The target was a SnoaL-like domain-containing protein from bacterial candidate phyla, and the binder was a nanobody of 125 residues. Every structure, and every effect on binding described here, was computed and not measured at the bench. Residues were numbered sequentially along each chain.

Target sequence: MKRMVTRTFATSDDFTRALQSRPEKGGAMELQALADRQAIVDTVVRWASALDAKDWAAARSCFTDEVETDYGDLRGTGAERLSADAFVELRRRALERLTTHHASTNHLVTLDGDRATCASAMLIHRLDPARAADNTFDTLAHYTHTLVRTPQGWRISRVRQAVAWNRGNAAIHSGAAGAR

Starting nanobody sequence: QVQLQESGGGTVQPGGSLKLSCSAAPEKLFSFAYTGWFRQAPGQEREFVAGISGSRGSTYYADSVKGRFTISRDNAMNAVYLQMNSVKAEDTAVYYCAATYSPEYFKLPEFYAYWGQGTQVTVSS

Computed backbone of the complex, before any changes:
């Protein structure tokens, strides 16, 4: 028995009308919703993969022209807004010299028409190959990505991060080159 | 290879004012996620004083200086400033300008890659 479908219908007539129209329309809408959910997860994963590949054009393609960011849990601050080009450039400056893996996991999509959110967890491994020791910095963070449907597909318009923990040498994350 | 240079430190009486400057080269300060001021008193850890975002110039302050200090940025001069008003003895410290590309943790000194050499501010009667 599905608890999610136990919400009370207004009347028997309302319930009957929903069922009678649902099979034909519901099937097409369910297929579109499945396709949208897959595309949303693919966009979040593509972003993570592009960072590791240092494919900044692919990274940029994952976003709307403006991006809102909220890293407030450790910063204790509100959101910032910047162009996607500026956002990706900050990532390039921080990561281009590192070997990284952004393991995006536990995706949960909430779809609402032309908007969506994707909650996920990310294990981020960073290695600085220019350092002989103390050369890693790892993060577990929870993300909420807000996405919007555009003519070119789903795009991320907002990134919210809540860090659970960090391990290692924080100087690696700051984007410093050659600091040993 | 970004270089930051502070200036404007010195001795000031309690209740007085002082303006610190930080210049950068070759990178533009607005290209960083944050530029900030930190300070360190003898025997203390470096602590956040004020920060300004590269994106929209949003400003942030430690509670101990809020209402007394103002951070600002001049993009044409590629400089960031700290206007220190109503200074107190507790403001005596070496003040450092710092910059980071990482938007996370901008109040934590260990997450800043680029640092100036520091400028001494001494509040004395």
């Amino acid at each position: 028995m599905k608890r999610m479908v136990t919400r009370t219908f207004a009347t028997s007539d309302d319930f009957t009308r929903a069922l009678q129209s649902r099979p034909e329309k519901g099937g097409a809408m369910e297929l579109q919703a499945l396709a949208d959910r897959q595309a949303i997860v693919d966009t979040v994963v593509r972003w993570a993969s592009a960072l590791d590949a240092k494919d900044w054009a692919a990274a940029r393609s994952c976003f709307t022209d403006e991006v809102e960011t909220d890293y407030g849990d450790l910063r204790g601050t509100g959101a910032e807004r910047l162009s996607a080009d500026a956002f990706v450039e900050l990532r390039r400056r921080a990561l281009e010299r590192l070997t990284t893996h952004h393991a995006s996991t536990n995706h949960l999509v909430t779809l609402d028409g032309d908007r969506a959110t994707c909650a996920s967890a990310m294990l981020i491994h960073r290695l600085d190959p220019a350092r002989a020791a103390d050369n890693t910095f790892d993060t577990l963070a929870h993300y909420t990505h807000t996405l919007v449907r555009t003519p070119q597909g789903w795009r991320i318009s907002r990134v919210r991060q809540a860090v659970a923990w960090n391990r290692g040498n924080a100087a690696i994350h700051s984007g410093a080159a050659g600091a040993r | 290879q970004v270089q930051l240079q502070e200036s404007g430190g010195g001795t000031v009486q309690p209740g007085g004012s002082l303006k610190l400057s930080c210049s950068a080269a070759p990178e533009k300060l607005f290209s960083f996620a944050y530029t900030g001021w930190f300070r360190q008193a003898p025997g203390q850890e470096r602590e956040f004083v004020a920060g300004i975002s590269g994106s929209r110039g949003s400003t942030y302050y430690a509670d101990s200086v809020k209402g007394r200090f103002t951070i600002s940025r001049d993009n044409a001069m590629n400089a960031v400033y700290l206007q220190m008003n109503s200074v107190k003895a507790e403001d005596t410290a070496v003040y450092y300008c710092a910059a980071t590309y990482s938007p996370e943790y901008f109040k934590l000194p260990e997450f800043y890659a680029y640092w100036g050499q520091g400028t001494q501010v001494t509040v004395s009667s």

The starting design lay across a surface of mixed character on the target: a patch of arginines (Arg91, Arg93), a nonpolar area around Leu90 and Phe137, an acidic residue, Glu80, and a small-residue stretch from Ala170 to Ala176. CDR2 faced Glu80, to which binder Ser53, Ser55, Ser58 and Tyr60 all hydrogen-bonded, while binder Arg56 lay against target Arg81, a residue of like charge. In CDR1, binder Glu27 formed a salt bridge with target Arg93, and binder Ala33 rested on Leu90. CDR3 did the rest. Its Tyr101 met Arg93, its Glu104 paired with Arg91, its Tyr105 sat by Val163 and hydrogen-bonded to Asn166, and its Phe111 covered Phe137, Ala170 and His173.

## p.Ala113Val

The first variant carried one change, near the end of CDR3. Binder Ala113 had rested against target Ser174 and Ala176.

The variant was inferior to the parent by the score, so the starting design remained the parent. Val113 touched Gly175 instead, and binder Ser102 lost its hydrogen bond to the backbone of His173, although binder Tyr101 gained contact with Leu90. The larger valine was probably too bulky for this close-fitting spot.

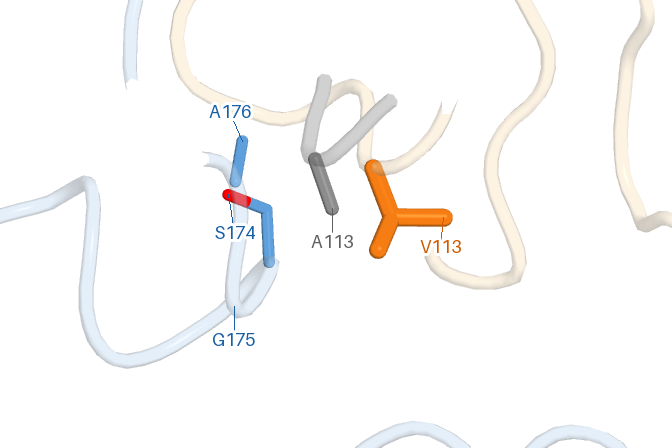
Close-up of p.Ala113Val, with the old side chain in gray, the new one in orange and target residues Ser174, Gly175 and Ala176 in blue. Throughout, dashed lines are the polar contacts of just the one model drawn; the text follows the consensus of the predictions, so the two can differ.

## p.Pro103Leu

This change lay in the middle of CDR3, where binder Pro103 had been in contact with target Tyr71 only.

Predicted binding was stronger than the parent's, and the variant became the new parent. Leu103 kept Tyr71 and also reached Phe87 and Leu90, while binder Ser102 gave up its contacts with His173. The likely gain was a flexible nonpolar side chain covering more of a nonpolar surface.

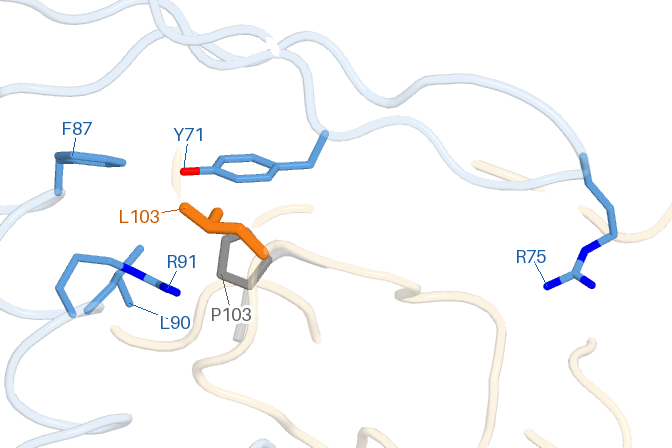
Close-up of p.Pro103Leu beside target residues Tyr71, Arg75, Phe87, Leu90 and Arg91.

## p.Phe32Trp with p.Ala33Gln

Two neighboring CDR1 residues were changed together. Binder Phe32 had only grazed target Leu90, whereas Ala33 had rested squarely on it.

The variant was predicted to bind far more weakly, and the parent was kept. Neither new side chain could be placed reliably, so no new contacts could be read. Glutamine is longer than alanine and may not have fitted against Leu90, but the two changes were not separated.

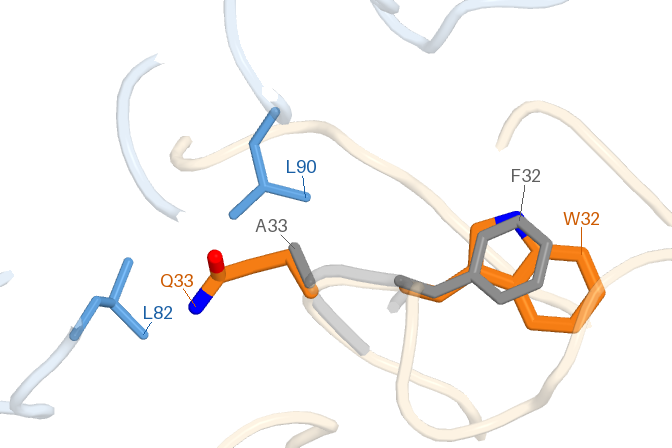
Close-up of p.Ala33Gln and p.Phe32Trp near target residues Leu82 and Leu90.

## p.Leu103Phe with p.Tyr112Phe

Both changes were in CDR3. Binder Leu103 had covered target Tyr71, Phe87 and Leu90; binder Tyr112 had made only marginal contact with Ser174.

By the score this variant was inferior, and Leu103 and Tyr112 stayed in the parent. Phe103 touched the same three residues, Phe112 remained marginal, and binder Ser102 even gained a hydrogen bond to His173. The contacts did not explain the drop, nor did they show which change caused it.

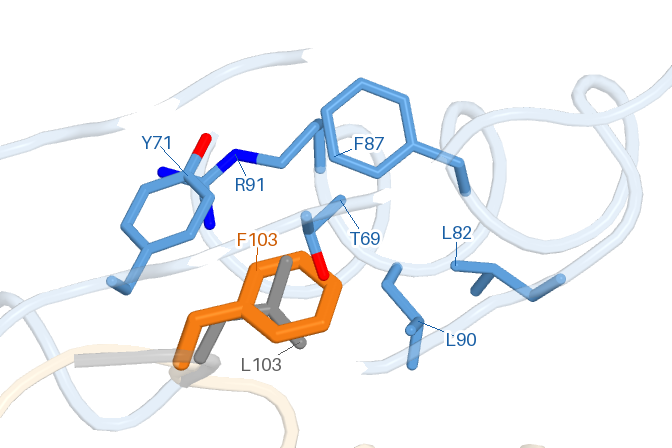
Close-up of p.Leu103Phe among target residues Thr69, Tyr71, Leu82, Phe87, Leu90 and Arg91.

## p.Arg56Ser with p.Leu103Pro

This variant joined a CDR2 change to a return to proline at position 103. Binder Arg56 had been touching target Arg81 despite their like charges, and Leu103 still covered Tyr71, Phe87 and Leu90.

The pair was expected to reduce affinity, and the parent stood. Ser56 made slight contact with Glu80, and Pro103 touched Tyr71 and Arg91. Binder Ser102 recovered its contacts with His173, but Ser53 no longer rested against Glu80. Loss of leucine's nonpolar cover over Phe87 and Leu90 may have contributed, though serine's share was not isolated.

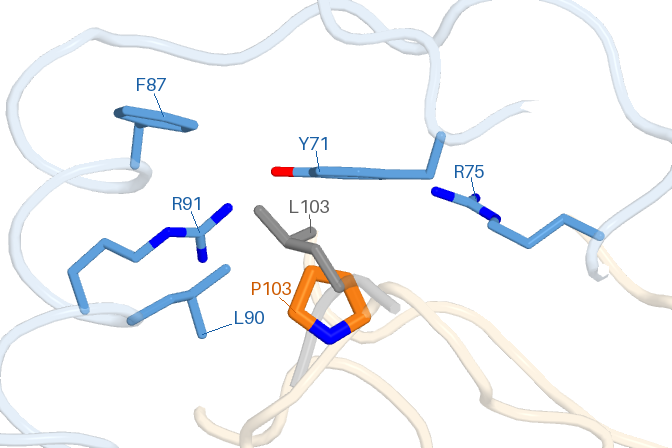
Close-up of p.Leu103Pro with target residues Tyr71, Arg75, Phe87, Leu90 and Arg91.

## p.Tyr114Phe

Binder Tyr114, at the end of CDR3, had brushed target Gly175. The change removed only its hydroxyl group.

Predicted binding was essentially unchanged, and the parent kept its tyrosine. Phe114 made no steady contact with the target. With so little contact to begin with, the hydroxyl probably contributed little in this parent.

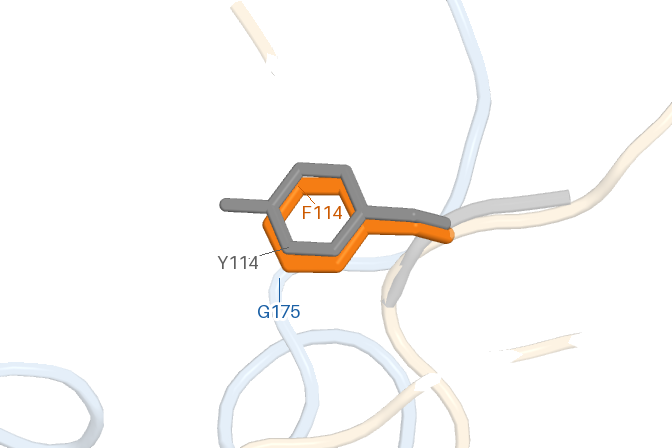
Close-up of p.Tyr114Phe near target residue Gly175.

## p.Ala33Met with p.Phe106Asn

One change fell in CDR1 and one in CDR3. Binder Ala33 had rested on target Leu90, while binder Phe106 had lightly touched Asp73 and Gly78.

The variant was predicted to bind much more weakly than the parent, which was retained. Neither Met33 nor Asn106 was placed with confidence. Methionine, although nonpolar, is much larger than alanine, so lack of room at position 33 was a plausible cause; the part played by Asn106 could not be told apart.

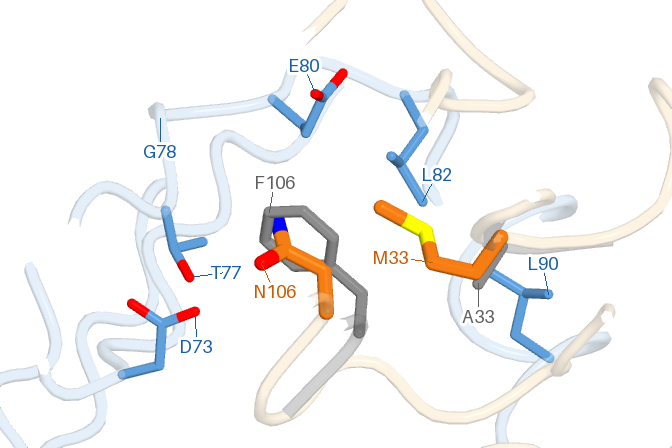
Close-up of p.Ala33Met and p.Phe106Asn with target residues Asp73, Thr77, Gly78, Glu80, Leu82 and Leu90.

## p.Tyr105Phe

Binder Tyr105, in CDR3, had been in contact with target Asp73 and Val163 and had hydrogen-bonded to Asn166. Phenylalanine kept the ring but not the hydroxyl.

The score barely distinguished this variant from the parent, which was left as it was. Phe105 still lay against Val163, but the contacts with Asp73 and Asn166 were gone; binder Glu104 gained contact with Gln161. The aromatic ring probably mattered more here than the hydroxyl.

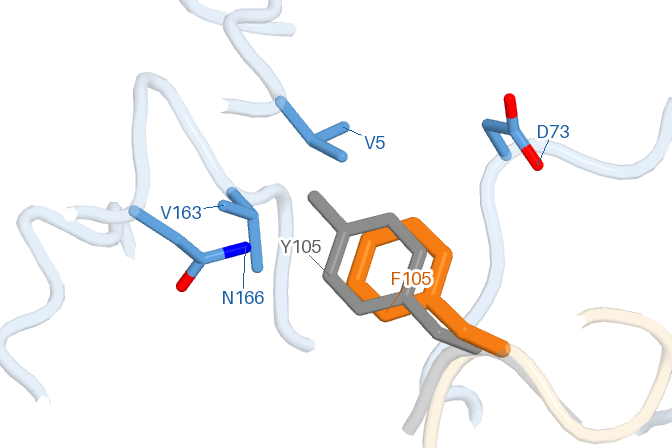
Close-up of p.Tyr105Phe among target residues Val5, Asp73, Val163 and Asn166.

## p.Ser53Arg

In CDR2, binder Ser53 had hydrogen-bonded to target Glu80 and rested against it. The change put a long, positively charged side chain there.

The variant was far inferior by the score, and Ser53 was kept. Arg53 still touched Glu80 but hydrogen-bonded to Thr69 instead, and binder Glu104 gained contact with Gln161. Arginine's charge should have suited Glu80, so its bulk may have been the problem, but the contacts alone did not account for so large a loss.

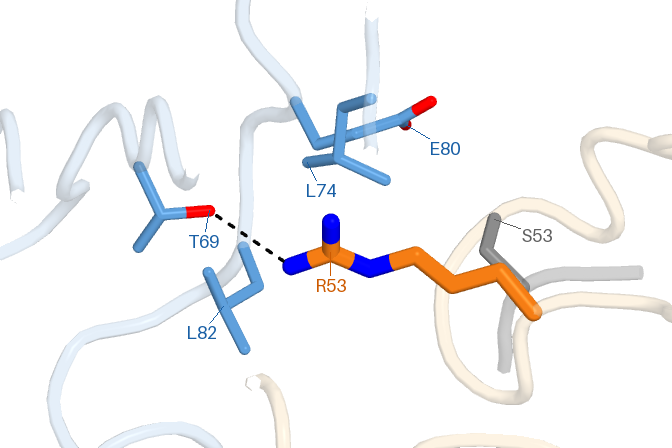
Close-up of p.Ser53Arg near target residues Thr69, Leu74, Glu80 and Leu82.

## p.Tyr101Arg

Binder Tyr101, early in CDR3, had covered target Leu90 and Arg93 and hydrogen-bonded to Arg93.

Predicted binding was far weaker, and the parent kept its tyrosine. The model did not settle on a position for Arg101. Loss of the aromatic ring that had covered Leu90 and Arg93 was the likeliest cause.

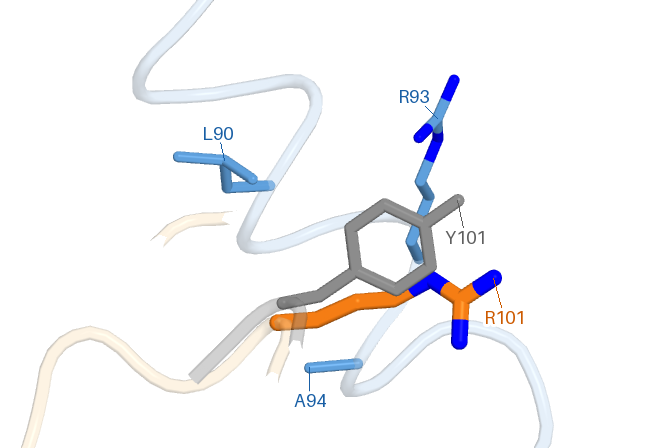
Close-up of p.Tyr101Arg with target residues Leu90, Arg93 and Ala94.

## p.Tyr101Asp with p.Glu104Leu

Tyr101 was changed again, this time to an acid and together with Glu104. Binder Tyr101 had the same contacts with target Leu90 and Arg93 as before; binder Glu104 had paired with Arg91, hydrogen-bonded to His173 and touched Tyr71.

This variant too was predicted to bind far more weakly, leaving the parent in place. Neither new residue had a dependable position. Asp101 also lacked an aromatic ring, and Leu104 could not form a salt bridge, but the two losses could not be weighed separately.

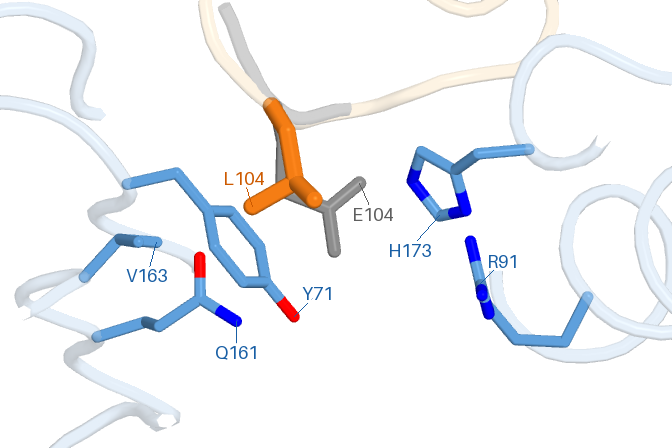
Close-up of p.Glu104Leu among target residues Tyr71, Arg91, Gln161, Val163 and His173.

## p.Ala113Gly

Position 113 was revisited with the smallest residue. Binder Ala113 had still been resting against target Ser174 and Ala176.

The variant was far superior by the score and became the new parent. The backbone of Gly113 hydrogen-bonded to Ser174, and binder Tyr101 gained contact with Ala94 and Ser174. The salt bridge between binder Glu104 and target Arg91 was lost, as was Leu103's contact with Leu90. Removing the side chain probably let the loop sit closer to the target.

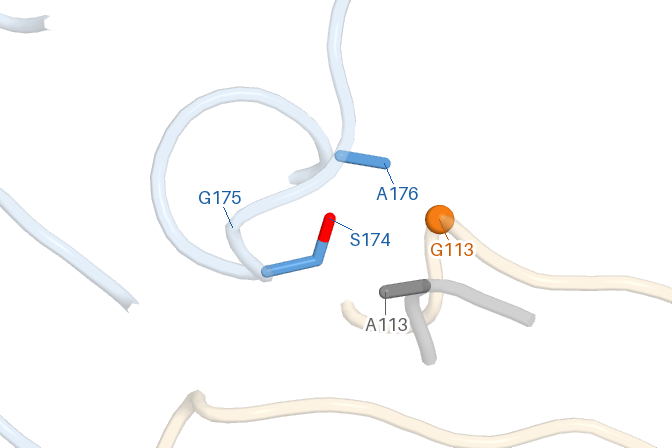
Close-up of p.Ala113Gly beside target residues Ser174, Gly175 and Ala176.

## p.Ser31Gln with p.Tyr112Ile

Both residues had been minor contacts: binder Ser31 in CDR1 grazed target Leu90, and binder Tyr112 in CDR3 grazed Ala171 and Ser174.

The variant was expected to reduce affinity greatly, and the parent stayed. Gln31 brushed Leu90 and Arg93, and Ile112 brushed Ser174. Binder Tyr105 gained contacts with Asn166 and His173, but Tyr101 lost Ala94 and its backbone hydrogen bond with Ser174. Those losses may have mattered, although neither change could be singled out.

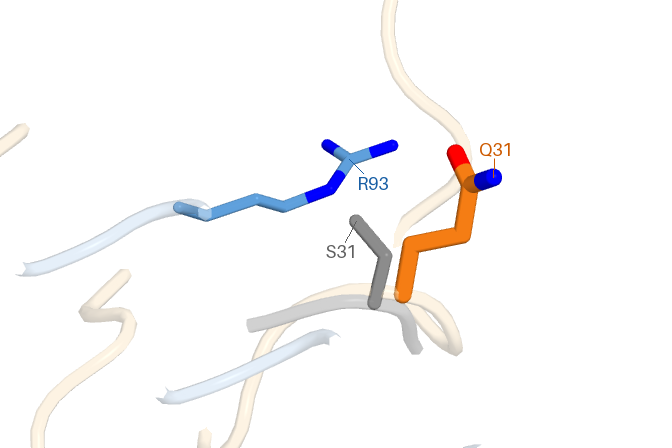
Close-up of p.Ser31Gln near target residue Arg93.

## p.Leu103Val with p.Gly113His

Two CDR3 positions changed together. Binder Leu103 had covered target Tyr71, Phe87 and Arg91, and the backbone of Gly113 had hydrogen-bonded to Ser174.

Predicted binding was much weaker, and both parent residues were kept. Neither replacement was positioned reliably. Histidine's bulk at position 113 was a likely cause, but the effect of valine was not isolated.

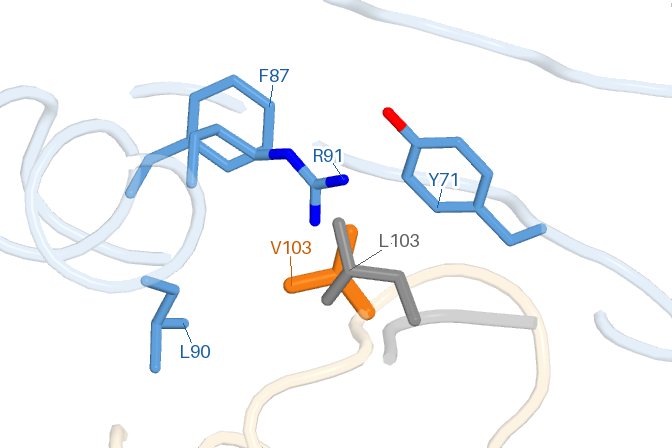
Close-up of p.Leu103Val with target residues Tyr71, Phe87, Leu90 and Arg91.

## p.Arg56Gly with p.Tyr105Phe

This variant paired a CDR2 change with a second use of phenylalanine at position 105. Binder Arg56 had lain against target Glu80 and Arg81. Binder Tyr105 had touched Asp73, Leu74 and Val163, without a hydrogen bond to Asn166 in this parent.

The variant was superior by the score, and both changes were carried forward. Gly56 only skimmed Glu80, while Phe105 kept all three of Tyr105's contacts. Hydrogen bonds from binder Ser55 to Glu80 and from Glu104 to His173 were lost. Relief of the like-charge contact with Arg81 may have helped, but the pair was not tested apart in this parent.

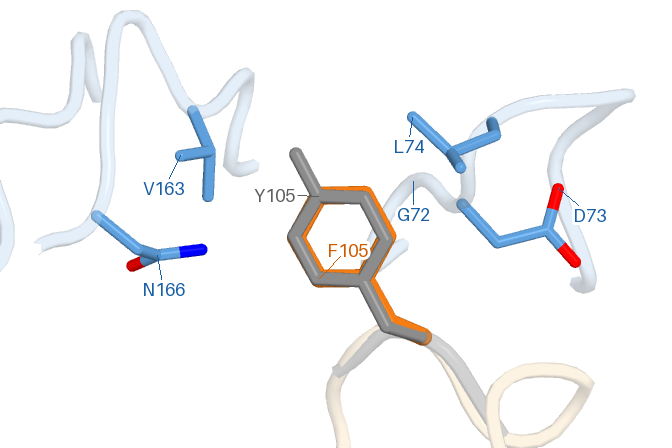
Close-up of p.Tyr105Phe among target residues Gly72, Asp73, Leu74, Val163 and Asn166.

## The final design

The last variant was the overall best and was predicted to bind far more tightly than the starting design. It carried four changes: p.Arg56Gly, p.Pro103Leu, p.Tyr105Phe and p.Ala113Gly.

Final nanobody sequence: QVQLQESGGGTVQPGGSLKLSCSAAPEKLFSFAYTGWFRQAPGQEREFVAGISGSGGSTYYADSVKGRFTISRDNAMNAVYLQMNSVKAEDTAVYYCAATYSLEFFKLPEFYGYWGQGTQVTVSS

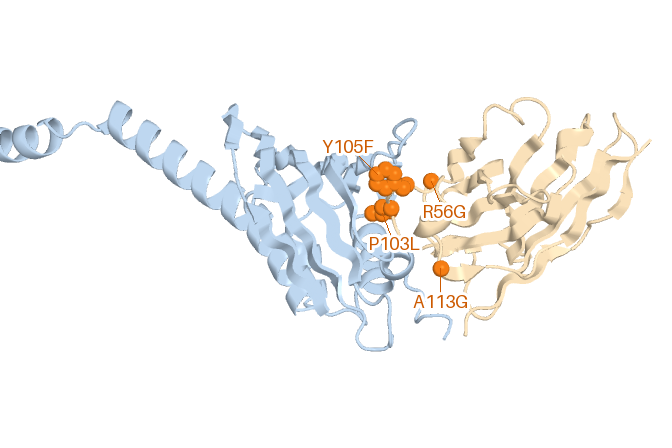
The whole final complex, with the target in pale blue, the binder in pale orange and the side chains that differ from the start as orange spheres.

## What this target wants from a binder

The predictions favored a CDR3 that combined aromatic and nonpolar side chains with one very small residue. Position 113, facing target Ser174, favored glycine: alanine was inferior, valine worse still, and histidine failed in a pair. Position 101 favored tyrosine, which covered Leu90 and Arg93; neither arginine nor, in a pair, aspartate could replace it. Position 103 favored leucine over proline against Tyr71 and Phe87, while phenylalanine and valine were tried only alongside other changes. Position 105 needed an aromatic ring by Val163, and its hydroxyl appeared dispensable.

In CDR2, small serines suited Glu80, and arginine at position 53 was best avoided despite its favorable charge. At position 56, losing the arginine beside Arg81 was compatible with a better score, but its own effect was not isolated. In CDR1, alanine at position 33 fitted against Leu90, and both larger replacements coincided with large losses, each in a pair. Binder Glu27 kept its salt bridge with Arg93 throughout the design's progress from start to finish, but it was never varied, so its importance remained an expectation from charge alone.